Substitutions in a minibinder designed against phytanoyl-CoA dioxygenase

The target was phytanoyl-CoA dioxygenase from Pseudoalteromonas luteoviolacea, in a sequence that may represent one domain of the protein. The site was a largely hydrophobic surface of beta strands, bordered by loops and the N-terminal helix.

Target sequence: MTQLAAHLLGRKAYLVRAILFNKSASNNWAVPWHQDKTVSVSQQFFMKGWRSWSIKEGVHHAQPSIDFLNQMVTLRLHLNDTDRKNGCLKVIPASHQLGLLSVGAIKTCVEKQSAFNCKMSTGGLLAMRPRLLHCSEKLLSPSQRSVVHLEYSCFELPMGIFWA

Starting binder, 92 residues: NDDDDEEAARNFLFMRFRLPKEVLDLLKAFIAKLEAEGKLSQREIAREGARFLERKADEYYEKYGLAKLFTVEEPEEEDKKNVTFPKVKLPN

A model of the two together, with the target as the first chain:
Amino acid sequence: MTQLAAHLLGRKAYLVRAILFNKSASNNWAVPWHQDKTVSVSQQFFMKGWRSWSIKEGVHHAQPSIDFLNQMVTLRLHLNDTDRKNGCLKVIPASHQLGLLSVGAIKTCVEKQSAFNCKMSTGGLLAMRPRLLHCSEKLLSPSQRSVVHLEYSCFELPMGIFWA
Amino acid sequence: NDDDDEEAARNFLFMRFRLPKEVLDLLKAFIAKLEAEGKLSQREIAREGARFLERKADEYYEKYGLAKLFTVEEPEEEDKKNVTFPKVKLPN
Repeated sequence: MTQLAAHLLGRKAYLVRAILFNKSASNNWAVPWHQDKTVSVSQQFFMKGWRSWSIKEGVHHAQPSIDFLNQMVTLRLHLNDTDRKNGCLKVIPASHQLGLLSVGAIKTCVEKQSAFNCKMSTGGLLAMRPRLLHCSEKLLSPSQRSVVHLEYSCFELPMGIFWA
Repeated sequence: NDDDDEEAARNFLFMRFRLPKEVLDLLKAFIAKLEAEGKLSQREIAREGARFLERKADEYYEKYGLAKLFTVEEPEEEDKKNVTFPKVKLPN
């Protein structure tokens, strides 16, 4: 996984965050259109362009600079077949080129552009940029949809600070 | 052109790969075991699952190389009409 991220980024990569997304009949949420804008670290630090610091459950969250977000890749491993009926990822093609968008700009973009359904087979790995506009729908039938979401960066944190 | 392909990979919309079934099945079994034990939060299961996946992928990579660990999947012709998929060549 890390070696693929390093190849795609063109330099040494580090795992920034891991998330297991599970949708089921009892945990069936739509995810609205958004860009991945935040990271989590062991402590707050000063870095130009890093803002919107907050703490939740002892974990520090921030919005990093656009230059940092440009040095990230997301790898999404699908543990099931996914399609439009079971909450596959939907994207706005090329939207990662638009920079960071306000809520209103996201709405306008989604209204003017056609979404693409990222149909994936079991064992399928999707590589994408954090700034790509994406969403997912609810499951339309009783099923399970599981995705391992891994974020990688070639950015090195200040000494004594770790990805959380 | 190798330079164009590398730039396309960095600026890609998205790319599709396939993990070997053996590695995938080991990961699914590991996650299912952690869920059944009921001792870890979802965040903790995700972190342990990612560590397990990294170890199994690294073992496979060391034996067979990157191109054997990740198969590049060709997109469907219908998808190519609406989305540009960069070409990627993985090292051995």

All structures and binding effects described here were predicted computationally, and none was measured. Target residues are labelled as such, and all others belong to the binder.

In the starting model, the binder's strand, Phe14 to Arg18, paired with the target strand carrying Leu125 and Ala127, while its helices and loops covered the surrounding surface. Each round altered the incumbent, the best design up to that point, and was judged against it.

Round 1. Phe17 to Ala, with Asp79 to Glu, gave a poorer predicted binder. In the strand, Phe17 had rested against target Leu4, Leu8 and Leu125. Alanine kept the backbone hydrogen bond to target Leu125 but none of that packing, whereas Glu79 in helix 4 met target Phe116 as aspartate had. Stripping a large ring from a leucine cluster was the likelier cause, although the substitutions were not tested apart.

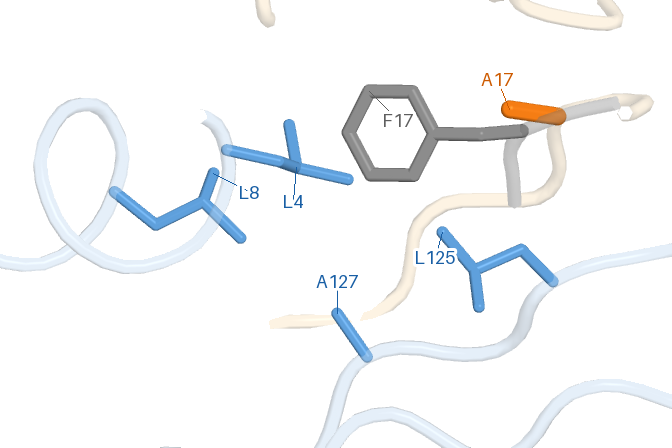
Phe17 to Ala, with the old side chain in gray, the new one in orange, and target Leu4, Leu8, Leu125 and Ala127 in blue. These views use one predicted model apiece and draw its polar contacts as dashes; the description keeps to bonds found in a majority of the models.

Round 2. With Arg16 to Gln and Ala46 to Leu, the modelled interface deteriorated sharply. Strand position 16 still touched target Met120. In helix 3, Ala46 had fitted against target Ile19 and Leu20, but leucine reached only the latter, and Phe12 lost its backbone hydrogen bond to target His96. Crowding at position 46 or loss of the arginine's charge could have contributed.

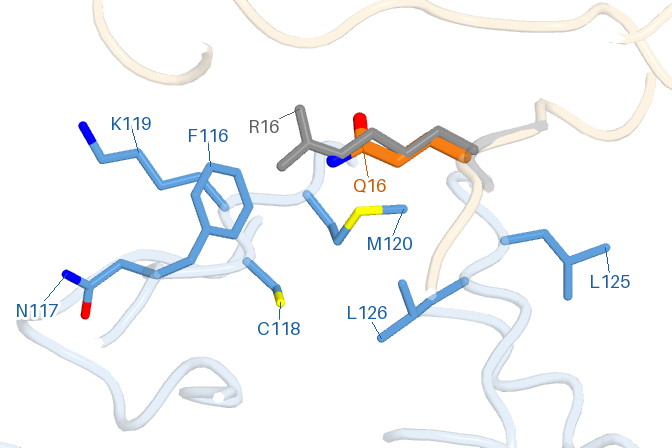
Arg16 to Gln, near target Phe116 through Met120, Leu125 and Leu126.

Round 3. Phe12 to Ile and Lys28 to Glu left predicted affinity about the same, and neither was kept. The binder shifted on the target. Loop residue Phe12 had lain among target Leu8, Val73, Ala127, Met128 and Arg129, whereas isoleucine settled against target Val91, Leu126 and Leu132. In helix 2, Glu28 gave up lysine's packing and hydrogen bond with target Leu79. New contacts, including a backbone bond between Leu13 and target Ala127, may have offset the losses.

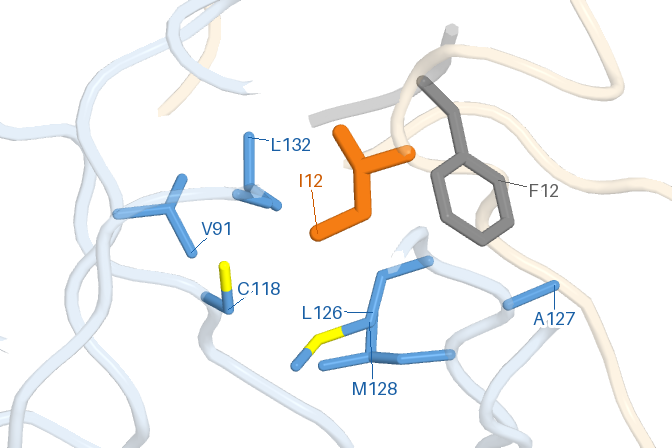
Phe12 to Ile, with the old binder superposed on the new pose, near target Val91, Leu126, Met128 and Leu132.

Round 4. The design carrying Leu27 to Ile and Leu66 to Val ranked lower. Position 27 in helix 2 only grazed the target with either side chain. Loop residue Leu66, however, had leaned on Gln3 and His7 of the target's N-terminal helix, and the shorter valine made no lasting contact. Lost reach was a plausible cause, though Phe17, Leu24 and Lys28 also shed some packing.

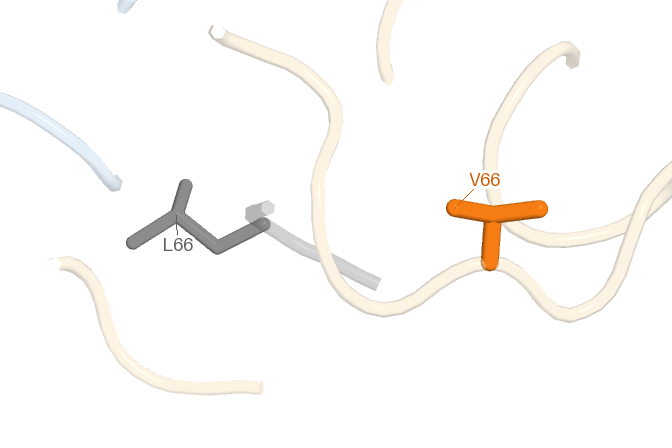
Leu66 to Val, with the old binder superposed on the new pose and no target residue near enough to draw.

Round 5. Asp5 to Ala and Leu13 to Gly improved the modelled interface, and this design became the incumbent. Position 5 in helix 1 had no stable target contact before or after. Loop residue Leu13 had packed against target Pro93, His96 and Leu132, whereas glycine hydrogen-bonded through its backbone to target His96 and the backbone of target Arg129. Neighbouring Phe14 gained contact with target Val91 and Leu132. Removing the leucine may have let the loop seat more closely, although a contribution from Ala5 could not be excluded.

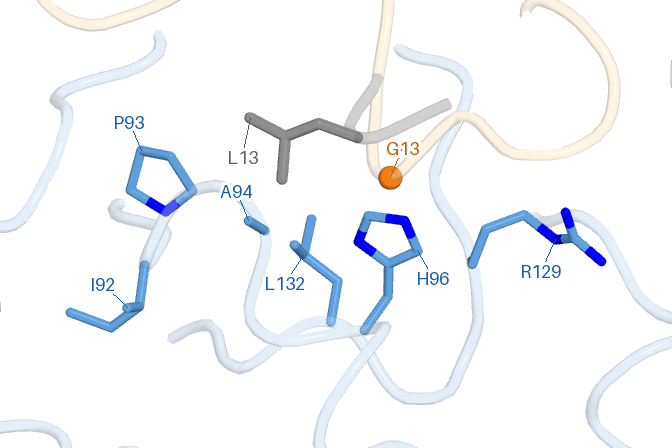
Leu13 to Gly, beside target Pro93, His96, Arg129 and Leu132.

Round 6. Arg43 to Phe, paired with Val83 to Leu, ranked about level with the incumbent, which was retained. Position 43 in helix 3 remained at the fringe of the interface. The longer Leu83, in a loop, reached target Pro93 as well as Phe116, but Arg10 and Asn11 lost backbone hydrogen bonds to the target. These changes may have cancelled.

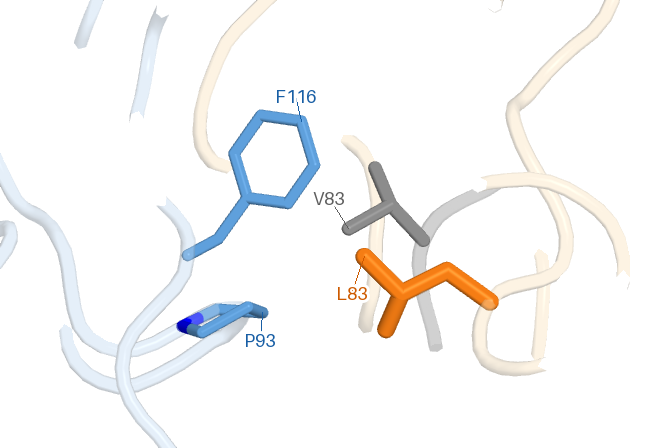
Val83 to Leu, next to target Pro93 and Phe116.

Round 7. Predicted affinity was lower after Arg10 to Leu and Phe17 to Leu. In helix 1, position 10 lost its backbone hydrogen bond to target Arg129. Leu17 preserved the strand pairing and contact with target Leu4 and Leu125, but fell short of target Leu8 and Ala127, which the ring had reached. Either loss could have mattered.

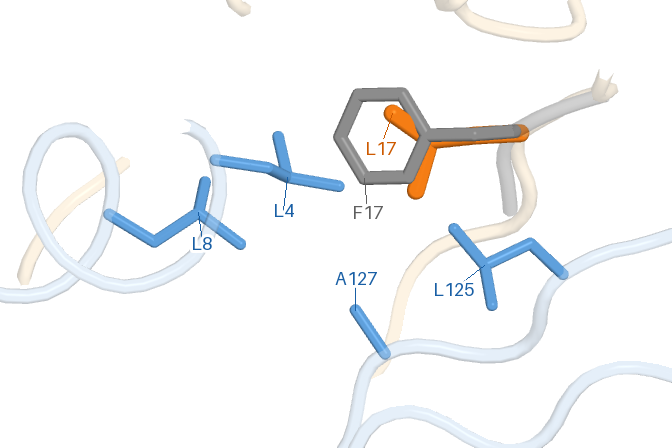
Phe17 to Leu, among target Leu4, Leu8, Leu125 and Ala127.

Round 8. Gly13 to Asn and Glu35 to Asp made little difference to the ranking and were not adopted. Asparagine exchanged glycine's backbone bonds for packing against target Pro93 and His96 and a hydrogen bond to the backbone of target Ala94. Asp35 in helix 2 lost only glancing contact with target Leu20 and Asn22. Glycine's flexibility therefore seemed dispensable when a small polar residue could bond to the same region.

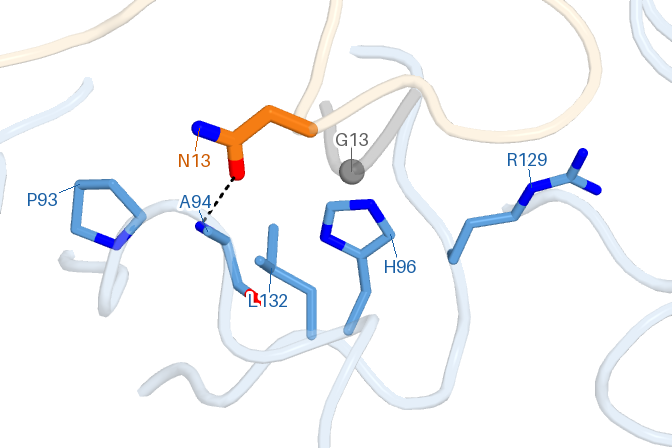
Gly13 to Asn, beside target Pro93, Ala94, His96 and Arg129.

Round 9. Phe17 to Val and Leu53 to Val produced a far poorer predicted binder. Val17 retained its backbone bond but packed only against target Leu125. In helix 3, Leu53 had sat against target Met1 and Leu77, which valine merely brushed. Shortening two hydrophobic side chains together probably left the interface underfilled, though the share due to each was unknown.

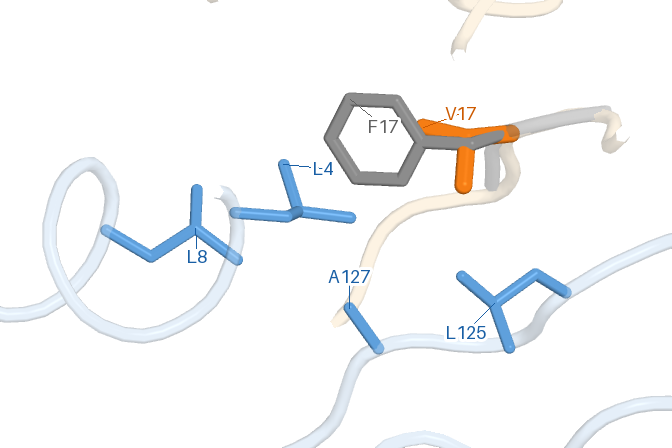
Phe17 to Val, with target Leu4, Leu8, Leu125 and Ala127.

Round 10. The modelled interaction got weaker with Phe17 to Asn and Leu19 to Val. Just beyond the strand, Val19 kept leucine's contact with target Leu77 and backbone bond to target Gly123, and also touched target Leu125. Asn17 stayed paired with target Leu125 but lost target Leu4, Leu8 and Ala127. A small polar amide was presumably a poor match for this nonpolar patch.

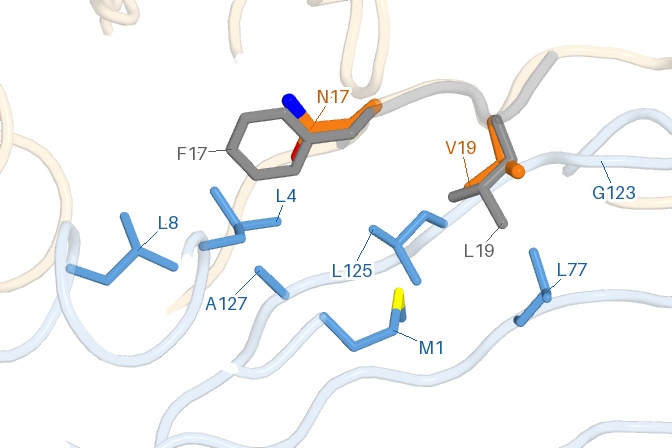
Phe17 to Asn and Leu19 to Val, near target Leu4, Leu8, Leu77, Gly123 and Leu125.

Round 11. Phe12 to Met and Met15 to Arg left the ranking essentially unchanged, so the incumbent stood. Met12 traded the ring's broad packing for a backbone bond to target Ala94, and Arg10, Asn11 and Gly13 lost backbone bonding to the target. Arg15 maintained the strand's pairing with target Ala127, which requires no particular side chain. The contacts did not readily explain why the losses cost so little.

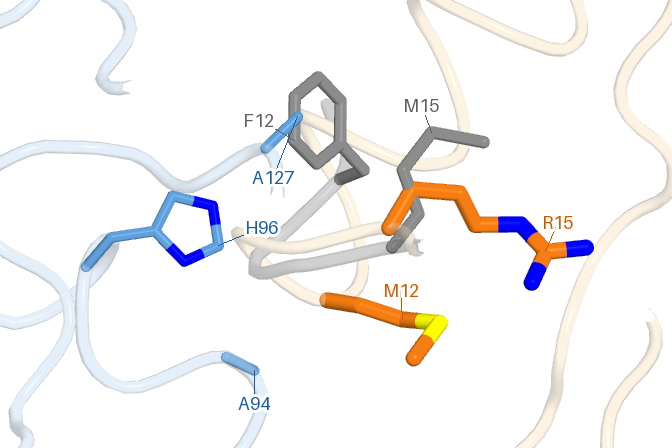
Phe12 to Met and Met15 to Arg, with the old binder superposed on the new pose, near target Ala94, His96 and Ala127.

Round 12. After Arg10 to Gln and Ile31 to Val, predicted affinity was similar, and neither substitution was carried forward. Unlike leucine in round 7, glutamine preserved the backbone hydrogen bond to target Arg129, suggesting that position 10 did not need a positive charge. Ile31 in helix 2 had only skimmed target Leu20, Leu79 and Val148, so there was probably little to lose by shortening it.

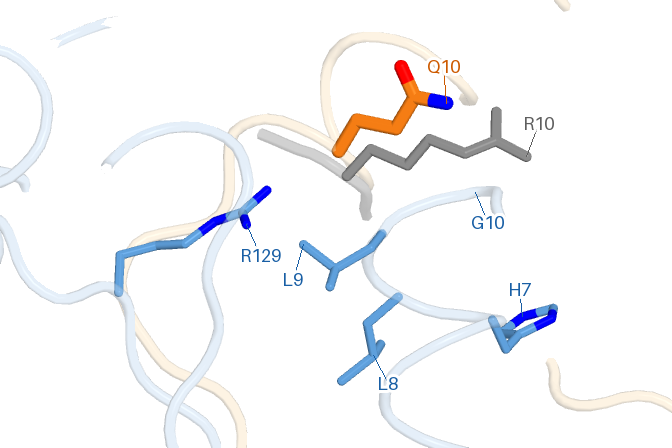
Arg10 to Gln, near target His7 through Gly10 and Arg129.

Round 13. Tyr61 to Phe, together with Leu66 to Val, made the modelled interaction much weaker. Phe61 in helix 3 still lay against target Gln3. Val66 scarcely reached that residue and lost target His7, while Leu90 came away from target Leu4 and His7. Taken with round 4, this suggested that covering the target's N-terminal helix mattered, although the missing tyrosine hydroxyl may have added to the penalty.

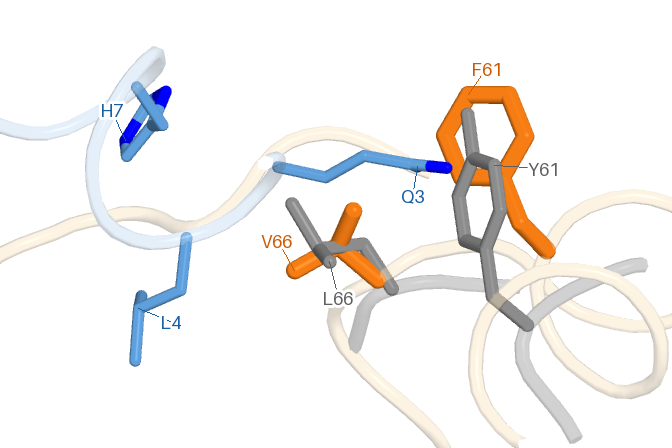
Leu66 to Val and Tyr61 to Phe, alongside target Gln3, Leu4 and His7.

Round 14. Arg18 to Gln and Leu27 to Glu yielded a comparable predicted binder, which did not replace the incumbent. At the strand's end, arginine had hydrogen-bonded to target Ser121 and the backbone of target Thr122. Glutamine bonded to the backbones of target Thr122 and Gly123, apparently an adequate exchange. Position 27 remained peripheral, which may explain why a charge was tolerated there.

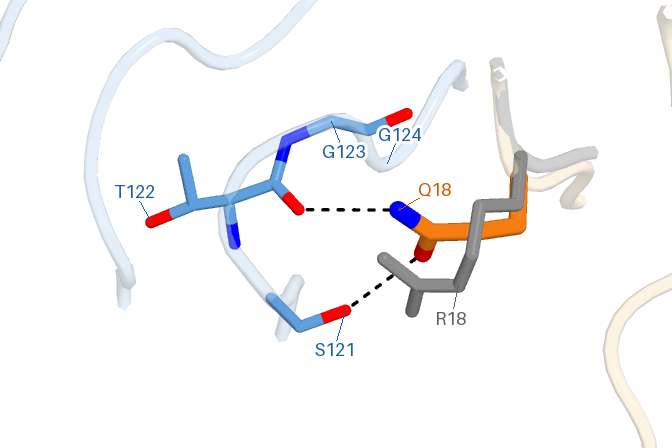
Arg18 to Gln, beside target Ser121 through Gly124.

Round 15. Phe17 to Leu, this time with Leu24 to Phe, ranked about the same as the incumbent and was not kept. Leu17 again lost target Leu8 and Ala127. In helix 2, Phe24 retained contact with target Leu77, Thr122 and Gly123 and added target Leu79, against which Lys28 no longer packed. The larger residue may have compensated for Leu17, or the decline in round 7 may have owed more to Leu10.

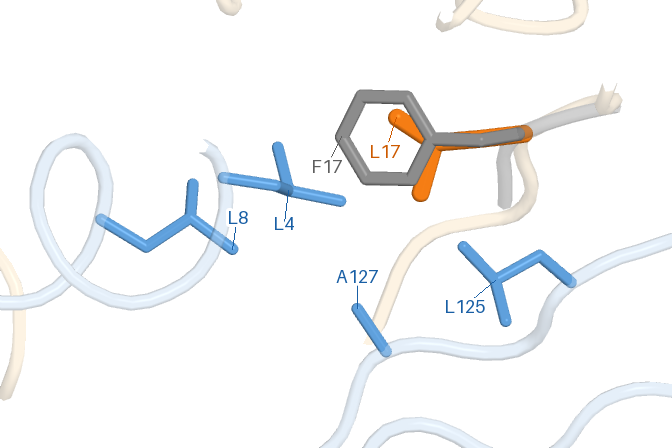
Phe17 to Leu, shown with target Leu4, Leu8, Leu125 and Ala127.

Round 16. Met15 to Ile and Leu24 to Val gave higher predicted affinity, and both entered the incumbent. Ile15 kept the backbone bond to target Ala127, and adjacent Arg16 gained contact with target Phe116, as it also had in several rounds without improvement. Val24 touched only target Gly123, losing target Leu77 and Thr122. The contacts did not account for the gain. Beta-branched isoleucine favors strands and might have steadied this one, but its effect was not isolated.

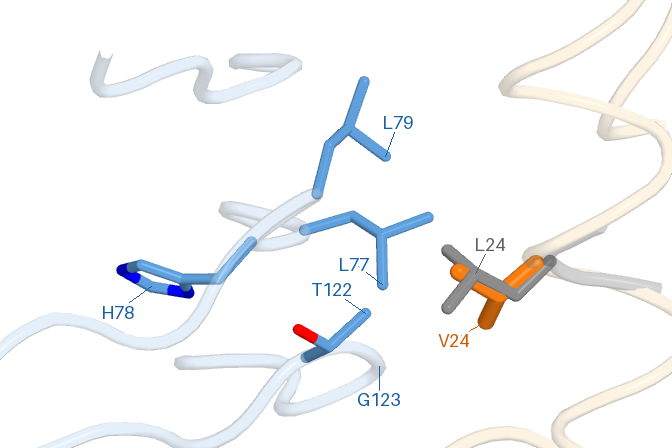
Leu24 to Val, near target Leu77, Leu79, Thr122 and Gly123.

The best design overall came from round 16 and combined Asp5 to Ala, Leu13 to Gly, Met15 to Ile and Leu24 to Val. It ranked far higher than the starting binder, and its interface was predicted with confidence.

Final sequence: NDDDAEEAARNFGFIRFRLPKEVVDLLKAFIAKLEAEGKLSQREIAREGARFLERKADEYYEKYGLAKLFTVEEPEEEDKKNVTFPKVKLPN

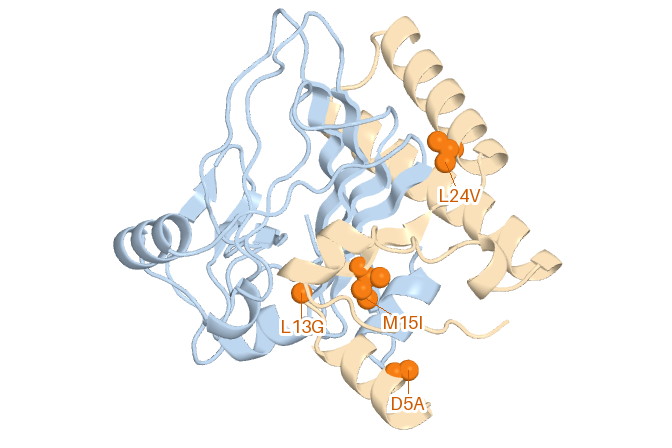
The whole final complex, with the target in pale blue, the binder in pale orange and side chains that differ from the start as orange spheres.

For this target, the predictions favored a binder strand and adjoining loop whose backbone at positions 15, 17 and 19 paired with target Ala127, Leu125 and Gly123. Large hydrophobic side chains flanked that pairing, with Phe14 against target Phe116, Leu126 and Met128, and Phe17 against target Leu4, Leu8 and Leu125. Leucines at 53 and 66 reached the target's N-terminal segment, supported by Tyr61, Phe70, Leu90 and hydrogen bonds from Glu54. Of these, Phe14, Glu54, Phe70 and Leu90 were never varied, so their roles rested on contacts alone.

The predictions also favored glycine or asparagine at 13, a polar hydrogen-bond donor at 18, and isoleucine at 15 combined with valine at 24, while position 12 and the interface fringe tolerated change. They argued against small or polar residues at 17, shortening 53 or 66 to valine, and combining a bulkier residue at 46 with loss of Arg16. Because substitutions always came in pairs, each preference at a single position remained an inference.